Student: The target is a 3-hydroxyacyl-CoA dehydrogenase from Subtercola: MEPRVSEPHDTEPQGILESLTLSVLEVLAGVRDLDQMARWVSEDVYRHLMQRVVLSARARQVKGERFIRPTFTIGRTVHSEPAPGIIEGVVIVHGKARTRAVALRLERLESRWRASAINVL

The starting binder is a nanobody, numbered sequentially rather than by an antibody scheme: QLQLVESGGGLVQAGGSLRLSCTASGSTGNMGWFRQGPGKEREFVAYIFSSSGSTYYADSVKGRFTISRDNAKNTLYLQMNSLKSEDTAVYYCAASYLDGGGDVDVWGKGTRVTVSS

A model of the two together, with the target as the first chain:
Amino acid sequence: MEPRVSEPHDTEPQGILESLTLSVLEVLAGVRDLDQMARWVSEDVYRHLMQRVVLSARARQVKGERFIRPTFTIGRTVHSEPAPGIIEGVVIVHGKARTRAVALRLERLESRWRASAINVL
Amino acid sequence: QLQLVESGGGLVQAGGSLRLSCTASGSTGNMGWFRQGPGKEREFVAYIFSSSGSTYYADSVKGRFTISRDNAKNTLYLQMNSLKSEDTAVYYCAASYLDGGGDVDVWGKGTRVTVSS
Repeated sequence: MEPRVSEPHDTEPQGILESLTLSVLEVLAGVRDLDQMARWVSEDVYRHLMQRVVLSARARQVKGERFIRPTFTIGRTVHSEPAPGIIEGVVIVHGKARTRAVALRLERLESRWRASAINVL
Repeated sequence: QLQLVESGGGLVQAGGSLRLSCTASGSTGNMGWFRQGPGKEREFVAYIFSSSGSTYYADSVKGRFTISRDNAKNTLYLQMNSLKSEDTAVYYCAASYLDGGGDVDVWGKGTRVTVSS
């Protein structure tokens, strides 16, 4: 039985940020179900991702592009803890055609982290 | 709706400096600068979190560029020092509608920076 979103590889800020980043990009590419993100993102983030999933799917159809399973490589991750229970970071991601950035804000929720902001740049 | 207007671009010699401004028509969440060089995809330059003021930079500009924000004026800045020909691009301001959530939702029209060698 597989969890919908695998736990971050560790509790270290970098690992959590990178795991969430890859999952979000996979969701936007259409290769991961958004509902797998539900426990790791706030309601506001979830709703915005839903809107982006629809827009991303429409953009692929408008361009006439064939659906291609993307590959992503994590480049560099920078992060800080600006306040207790808050992690902020930017994850650099290398794709086939371009390098992107994903900015995330994580908040502590009991025993886990939950993203309260995800900006795919 | 929210609008972003960039200014401050221009022609500058390598090693020179420019300061870009981006004025938002209303309150914004997180903001950032991006750029698109000739024939290239838009790429990340710098980002600032509105809640903490924390800043983050692409490796290619770290140490040379400084992002800052004047919340009272709804204005984002990018101080660019030690400019290189590789910095030639159209620079775009971006913001989210919500402070703590969502994608980058709004893009400006861009301001052109040309660095001559």

How does it sit?

Tutor: All structures and outcomes here are computed, and none of these binders has been made or assayed. The binder's Phe44, Tyr47, Phe49 and Tyr56 cover the target's strands, while Ser52 and Ser54 hydrogen-bond to target Glu88. Binder Leu98 and Asp103 meet a target helix at His48 and Arg52.

Student: What about asparagine in place of Ser54 and valine in place of Gly102?

Tutor: The serine bonds to target Glu88; the glycine has no stable contact. This candidate is predicted to bind worse. Its placement is uncertain, leaving the cause open.

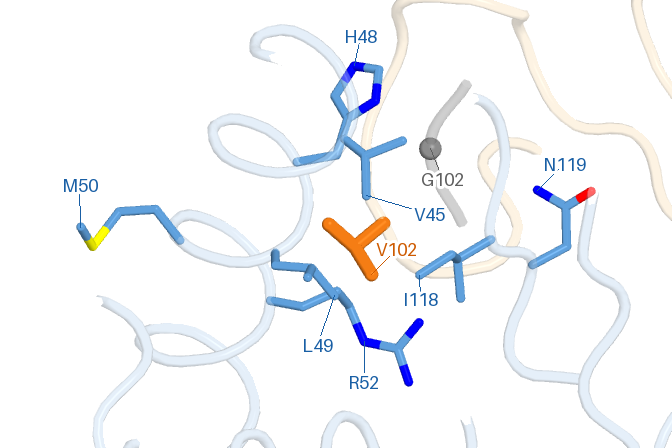
Valine (orange) in place of Gly102 (gray), overlaid on the parent's pose near target His48 and Ile118 (blue). Throughout, dashed lines are the polar contacts of just the one model drawn; the description keeps to bonds found in a majority of the models.

Student: And aspartate in place of Gly100, with phenylalanine in place of Gly102?

Tutor: Neither glycine has a lasting partner. The pair is predicted to be deleterious, with no reliable pose to explain why.

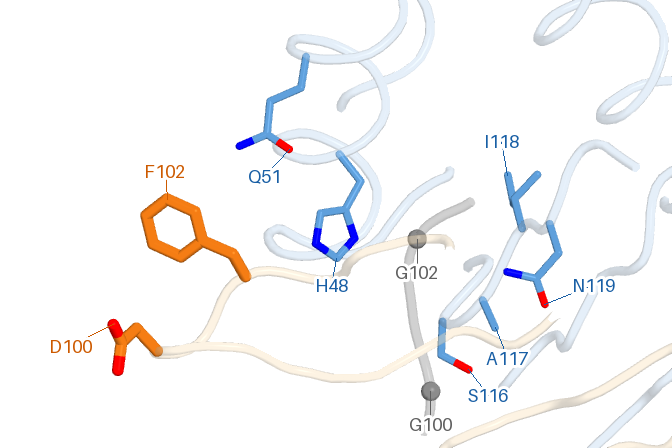
Aspartate and phenylalanine in place of Gly100 and Gly102, overlaid near target His48 and Ile118.

Student: What does lysine in place of Tyr56 do?

Tutor: The tyrosine lies against target Val78, His79, Glu88 and Val90, hydrogen-bonding to Ser80 and the Glu88 backbone. The modelled interface improves greatly, and this becomes the parent, the design that takes further substitutions. Lysine keeps the Ser80 bond and most of the packing, while binder Glu41 gains a bond to the backbone of target Thr99. Lysine's hydrocarbon stem may suit the valines, and its charge the nearby Glu88.

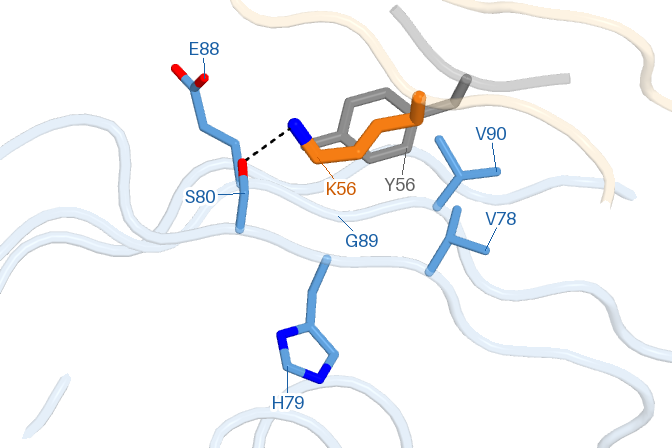
Lysine in place of Tyr56, beside target Val78, Ser80 and Glu88.

Student: Suppose we put histidine in place of Phe49 and tyrosine in place of Ser52?

Tutor: The phenylalanine covers target Glu88, Gly89, Ala103 and Leu104; the serine touches Pro82 and bonds to Glu88. The result is a much poorer predicted binder, without a dependable pose. Weaker hydrophobic packing or crowding could be responsible.

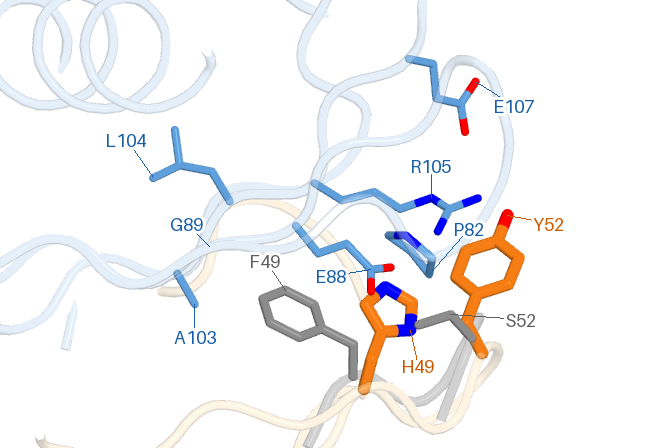
Histidine and tyrosine in place of Phe49 and Ser52, overlaid near target Pro82, Glu88 and Ala103.

Student: How about tyrosine in place of Lys56 and aspartate in place of Gly100?

Tutor: The lysine lies along the target strands, bonded to Ser80; the glycine has no regular partner. The modelled interface deteriorates sharply. Tyrosine recovers its old contacts, and aspartate grazes target Val45 and His48. Undoing the lysine's gain probably matters, though aspartate may contribute.

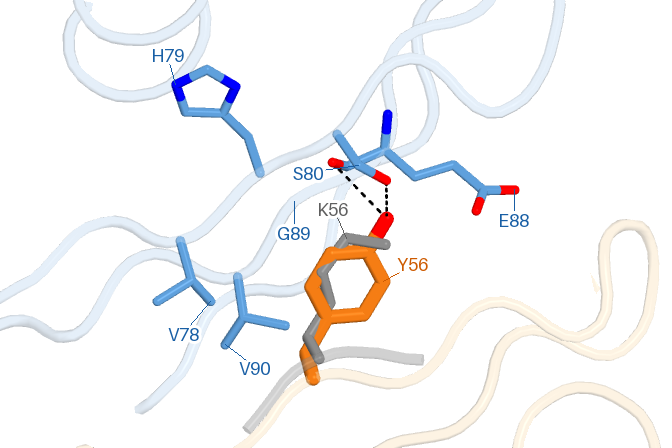
Tyrosine in place of Lys56, beside target Val78, Ser80 and Glu88.

Student: And histidine in place of both Ser52 and Ser54?

Tutor: Both serines bond to target Glu88. This candidate is predicted to bind much worse and cannot be placed reliably. Rings may not fit where small hydroxyls reach the carboxylate.

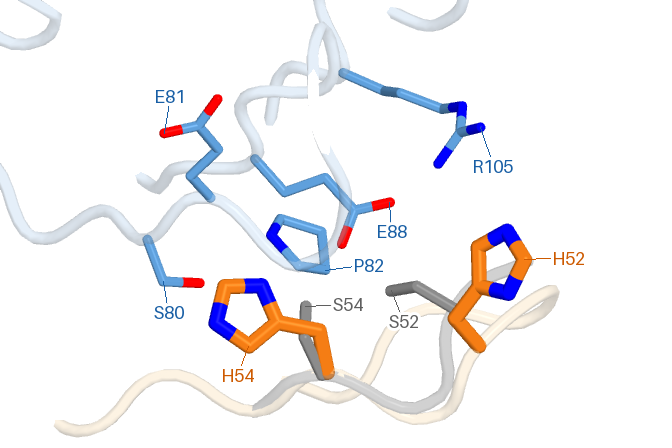
Histidines in place of Ser52 and Ser54, overlaid near target Pro82 and Glu88.

Student: What about asparagine in place of Gly100?

Tutor: That glycine makes no consistent contact. The substitution is predicted to be deleterious. Asparagine only brushes target Asp44, His48 and Ser116, perhaps too little to repay lost flexibility.

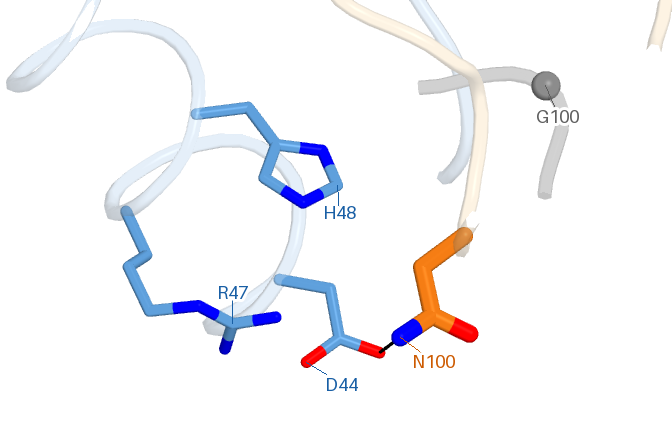
Asparagine in place of Gly100 near target Asp44 and His48, with the parent overlaid.

Student: And leucine in place of Ser96, with phenylalanine in place of Asp105?

Tutor: The serine skims target Asn119, and the aspartate rests on target Leu121. By the model, this candidate is far less likely to bind. Its pose is uncertain; the added bulk might crowd the target's chain end.

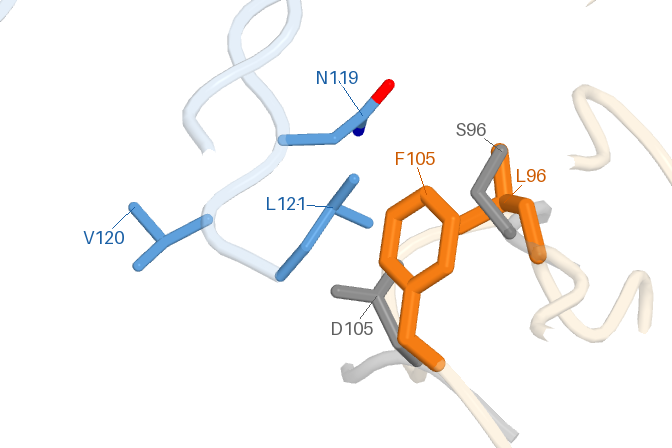
Leucine and phenylalanine in place of Ser96 and Asp105, near target Asn119 and Leu121.

Student: What follows from phenylalanine in place of Ser54 and tyrosine in place of Gly101?

Tutor: The serine bonds to target Glu88, while the glycine grazes target His48 and Asn119. Predicted binding is much worse. No trustworthy pose emerges, but losing the serine hydroxyl is one plausible cost.

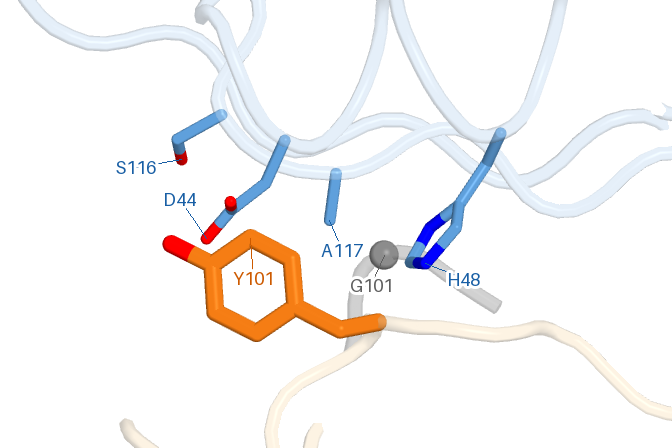
Tyrosine in place of Gly101, overlaid near target Asp44 and His48.

Student: How about asparagine in place of Gly100 with alanine in place of Asp105?

Tutor: Of the old residues, only the aspartate has a steady contact, with target Leu121. This is a better predicted binder and becomes the parent. Alanine keeps that contact, asparagine brushes target Gln51, and binder Asp103 gains a bond to the backbone of target Val120. Since asparagine alone is unfavorable, alanine probably supplies the benefit, perhaps by removing charge beside a hydrophobic residue.

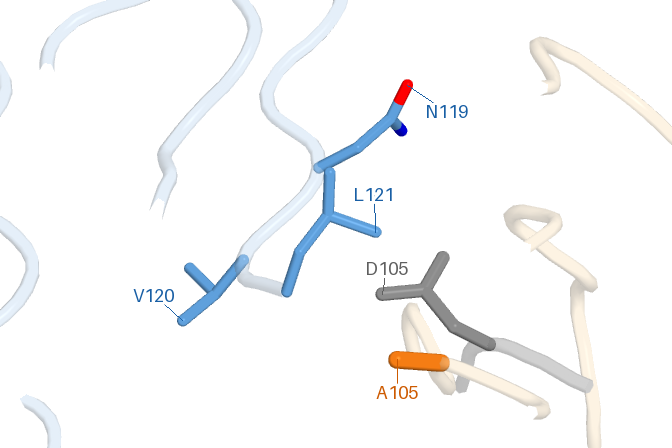
Alanine in place of Asp105, near target Val120 and Leu121.

Student: And leucine in place of Phe49, with glutamate in place of Gly101?

Tutor: The ring spans the target strands around Gly89 and Ala103; the glycine skims target His48 and Gln51. The pair is predicted to be strongly deleterious. The pose is unresolved, though leucine may cover the strands less well than a flat ring.

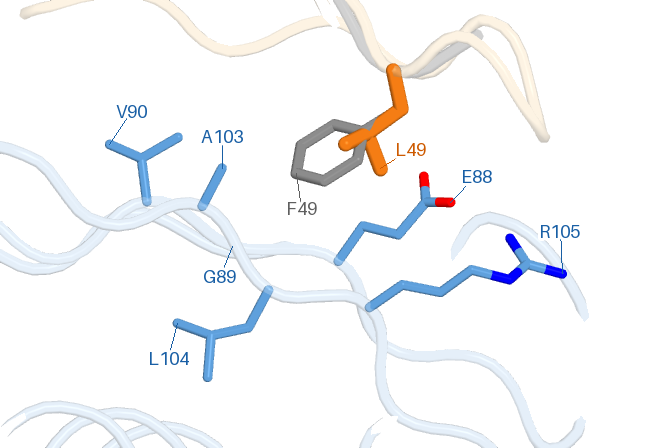
Leucine in place of Phe49, overlaid near target Gly89, Ala103 and Leu104.

Student: What about asparagine in place of Ser54 and tyrosine in place of Lys56?

Tutor: The serine bonds to target Glu88 and the lysine to target Ser80. The modelled interface deteriorates markedly, although both new residues hydrogen-bond to both partners. Those bonds may not compensate for lysine's lost charge.

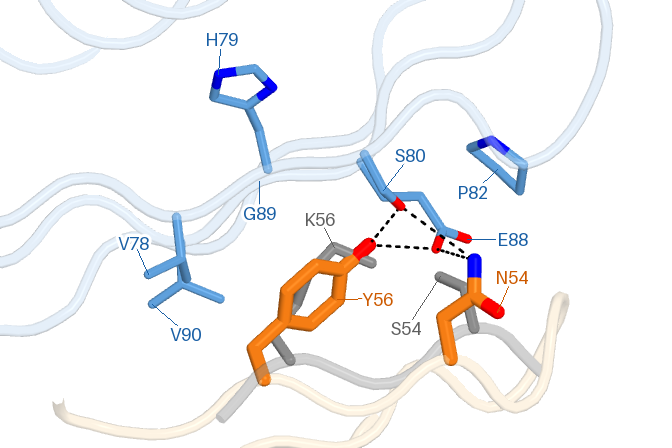
Asparagine and tyrosine in place of Ser54 and Lys56, beside target Ser80 and Glu88.

Student: Suppose we put isoleucine in place of both Asn100 and Gly102?

Tutor: Both lightly touch the target helix around Gln51. The change is predicted to be about neutral, so the parent stays. Binder Ile102 nestles against target Val45, His48, Leu49 and Ile118, and its neighbors form backbone bonds with target Ile118 and Val120. Binder Asp103 gives up earlier contacts, however, so gains and losses may cancel.

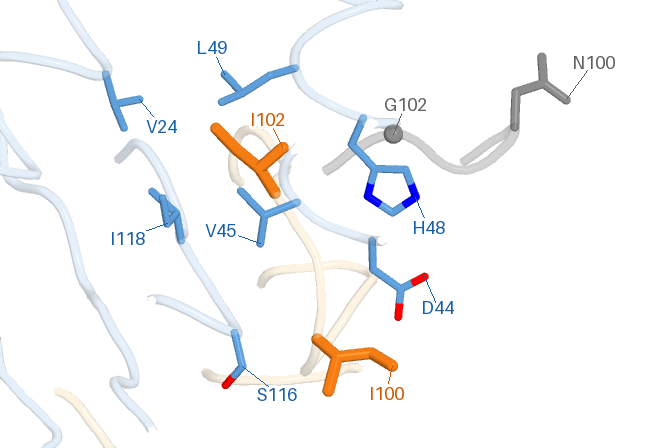
Isoleucines in place of Asn100 and Gly102 near target Val45, His48 and Ile118, with the parent overlaid.

Student: And asparagine in place of Ser52, with proline in place of Gly101?

Tutor: The serine meets target Pro82 and Glu88; the glycine grazes the helix. This candidate is predicted to bind far worse and lacks a convincing pose. A disturbed Glu88 bond or a stiffened loop could explain it.

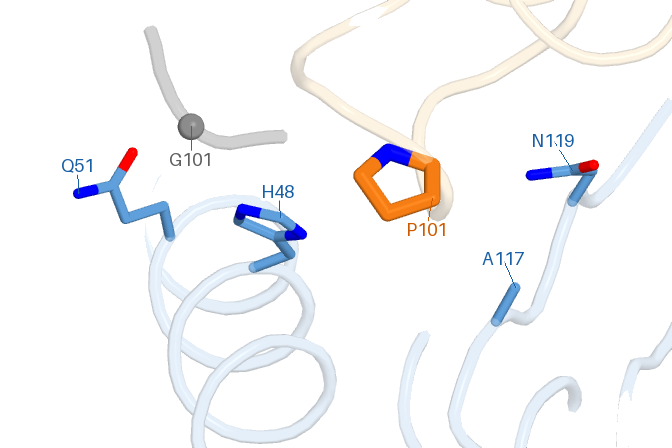
Proline in place of Gly101, overlaid near target His48 and Gln51.

Student: What of isoleucine in place of Phe49 and serine in place of Gly101?

Tutor: The ring covers the target strands, and the glycine brushes target His48 and Gln51. Binding is much less likely, by the model, and placement is unclear. Losing the phenylalanine is again a suspect, though not an isolated one.

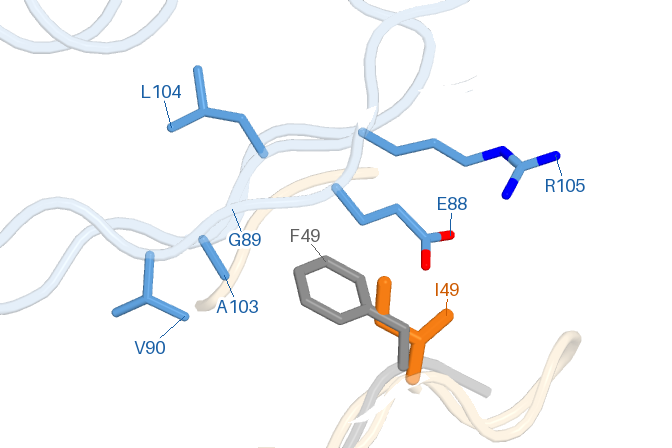
Isoleucine in place of Phe49, overlaid near target Gly89, Val90 and Ala103.

Student: How about histidine in place of Ser96 and isoleucine in place of Val104?

Tutor: The serine rests against target Asn119; the valine just reaches target Arg52. The modelled interface improves, making this the parent. Histidine contacts both Asn119 and Leu121 on the target, while isoleucine has no stable partner. Better coverage of the chain end may help, though the two effects cannot be separated.

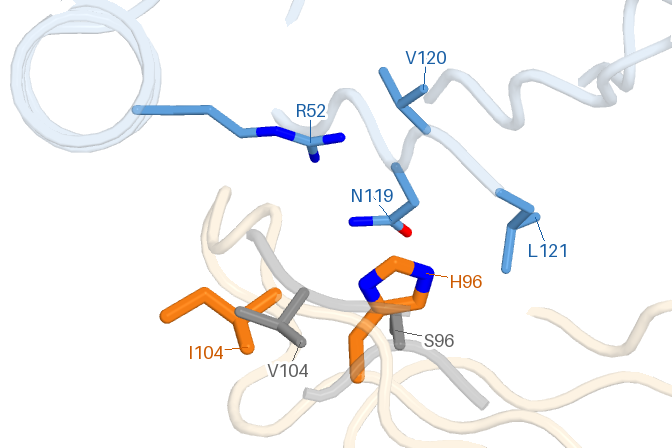
Histidine and isoleucine in place of Ser96 and Val104, with target Arg52, Asn119 and Leu121.

Student: And valine in place of Ala94?

Tutor: The alanine grazes target Leu121. Predicted binding is essentially unchanged, and the parent stays. Valine presses against that leucine while binder Trp107 loses contact with it, apparently an even trade.

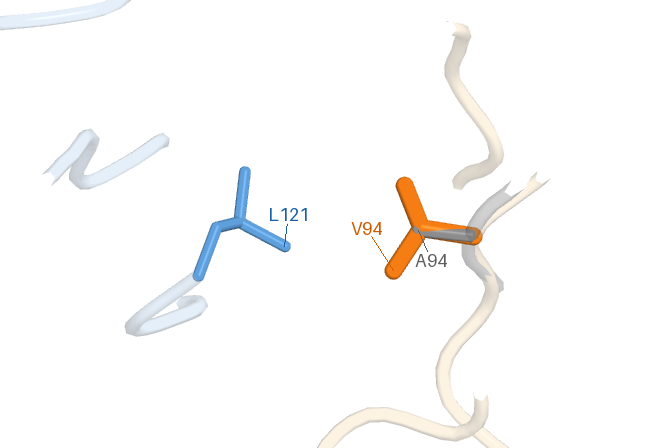
Valine in place of Ala94, beside target Leu121.

Student: What about asparagine in place of Gly29 and leucine in place of Gly102?

Tutor: Gly29 has no lasting contact, and Gly102 skims target His48, Ile118 and Asn119. This is a poorer predicted binder. Asparagine finds no partner, while leucine meets target Gln51 and Leu55. These contacts do not explain the decline.

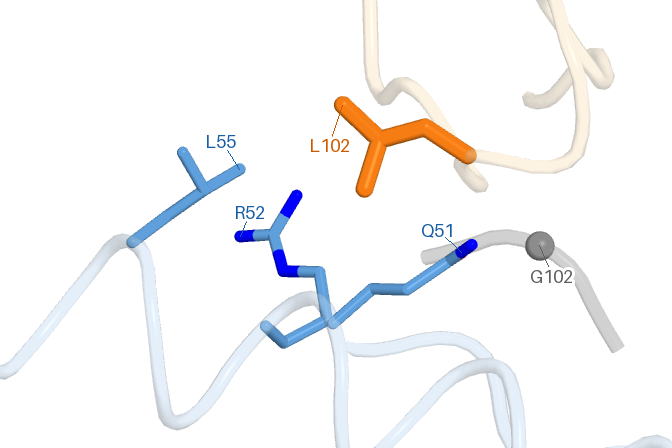
Leucine in place of Gly102 near target Gln51 and Leu55, with the parent overlaid.

Student: Which design is best overall?

Tutor: The one carrying Lys56, His96, Asn100, Ile104 and Ala105, confidently modelled and predicted to bind far better than the start: QLQLVESGGGLVQAGGSLRLSCTASGSTGNMGWFRQGPGKEREFVAYIFSSSGSTKYADSVKGRFTISRDNAKNTLYLQMNSLKSEDTAVYYCAAHYLDNGGDIAVWGKGTRVTVSS

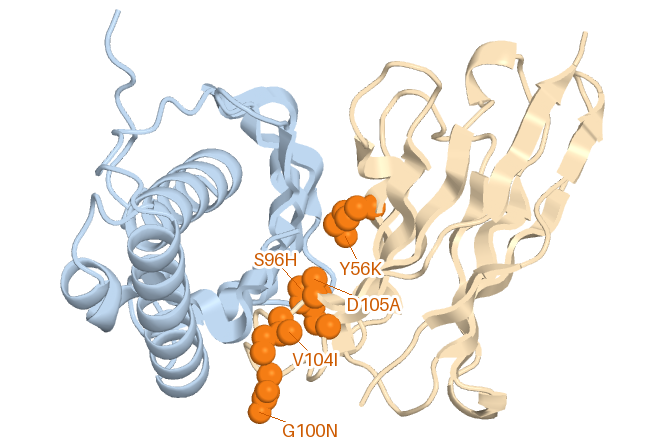
The final complex, with the target pale blue, the binder pale orange and substituted side chains as orange spheres.

Student: So what does this target want from a binder?

Tutor: The predictions favor aromatic cover of its strands by binder Phe44, Tyr47 and Phe49, small hydroxyls at 52 and 54 for target Glu88, and a clear preference for lysine over tyrosine at 56. Binder Asp59 supplies a salt bridge to target Arg76. Around target Asn119 and Leu121, they favor a small, uncharged residue at binder position 105, and His96 together with Ile104, alongside the packing of Phe34 and Trp107.

They discourage replacing Phe49 or enlarging the two serines, although that evidence comes from paired substitutions. Bulk at binder positions 101 and 102 brings no predicted gain, even where it adds contacts.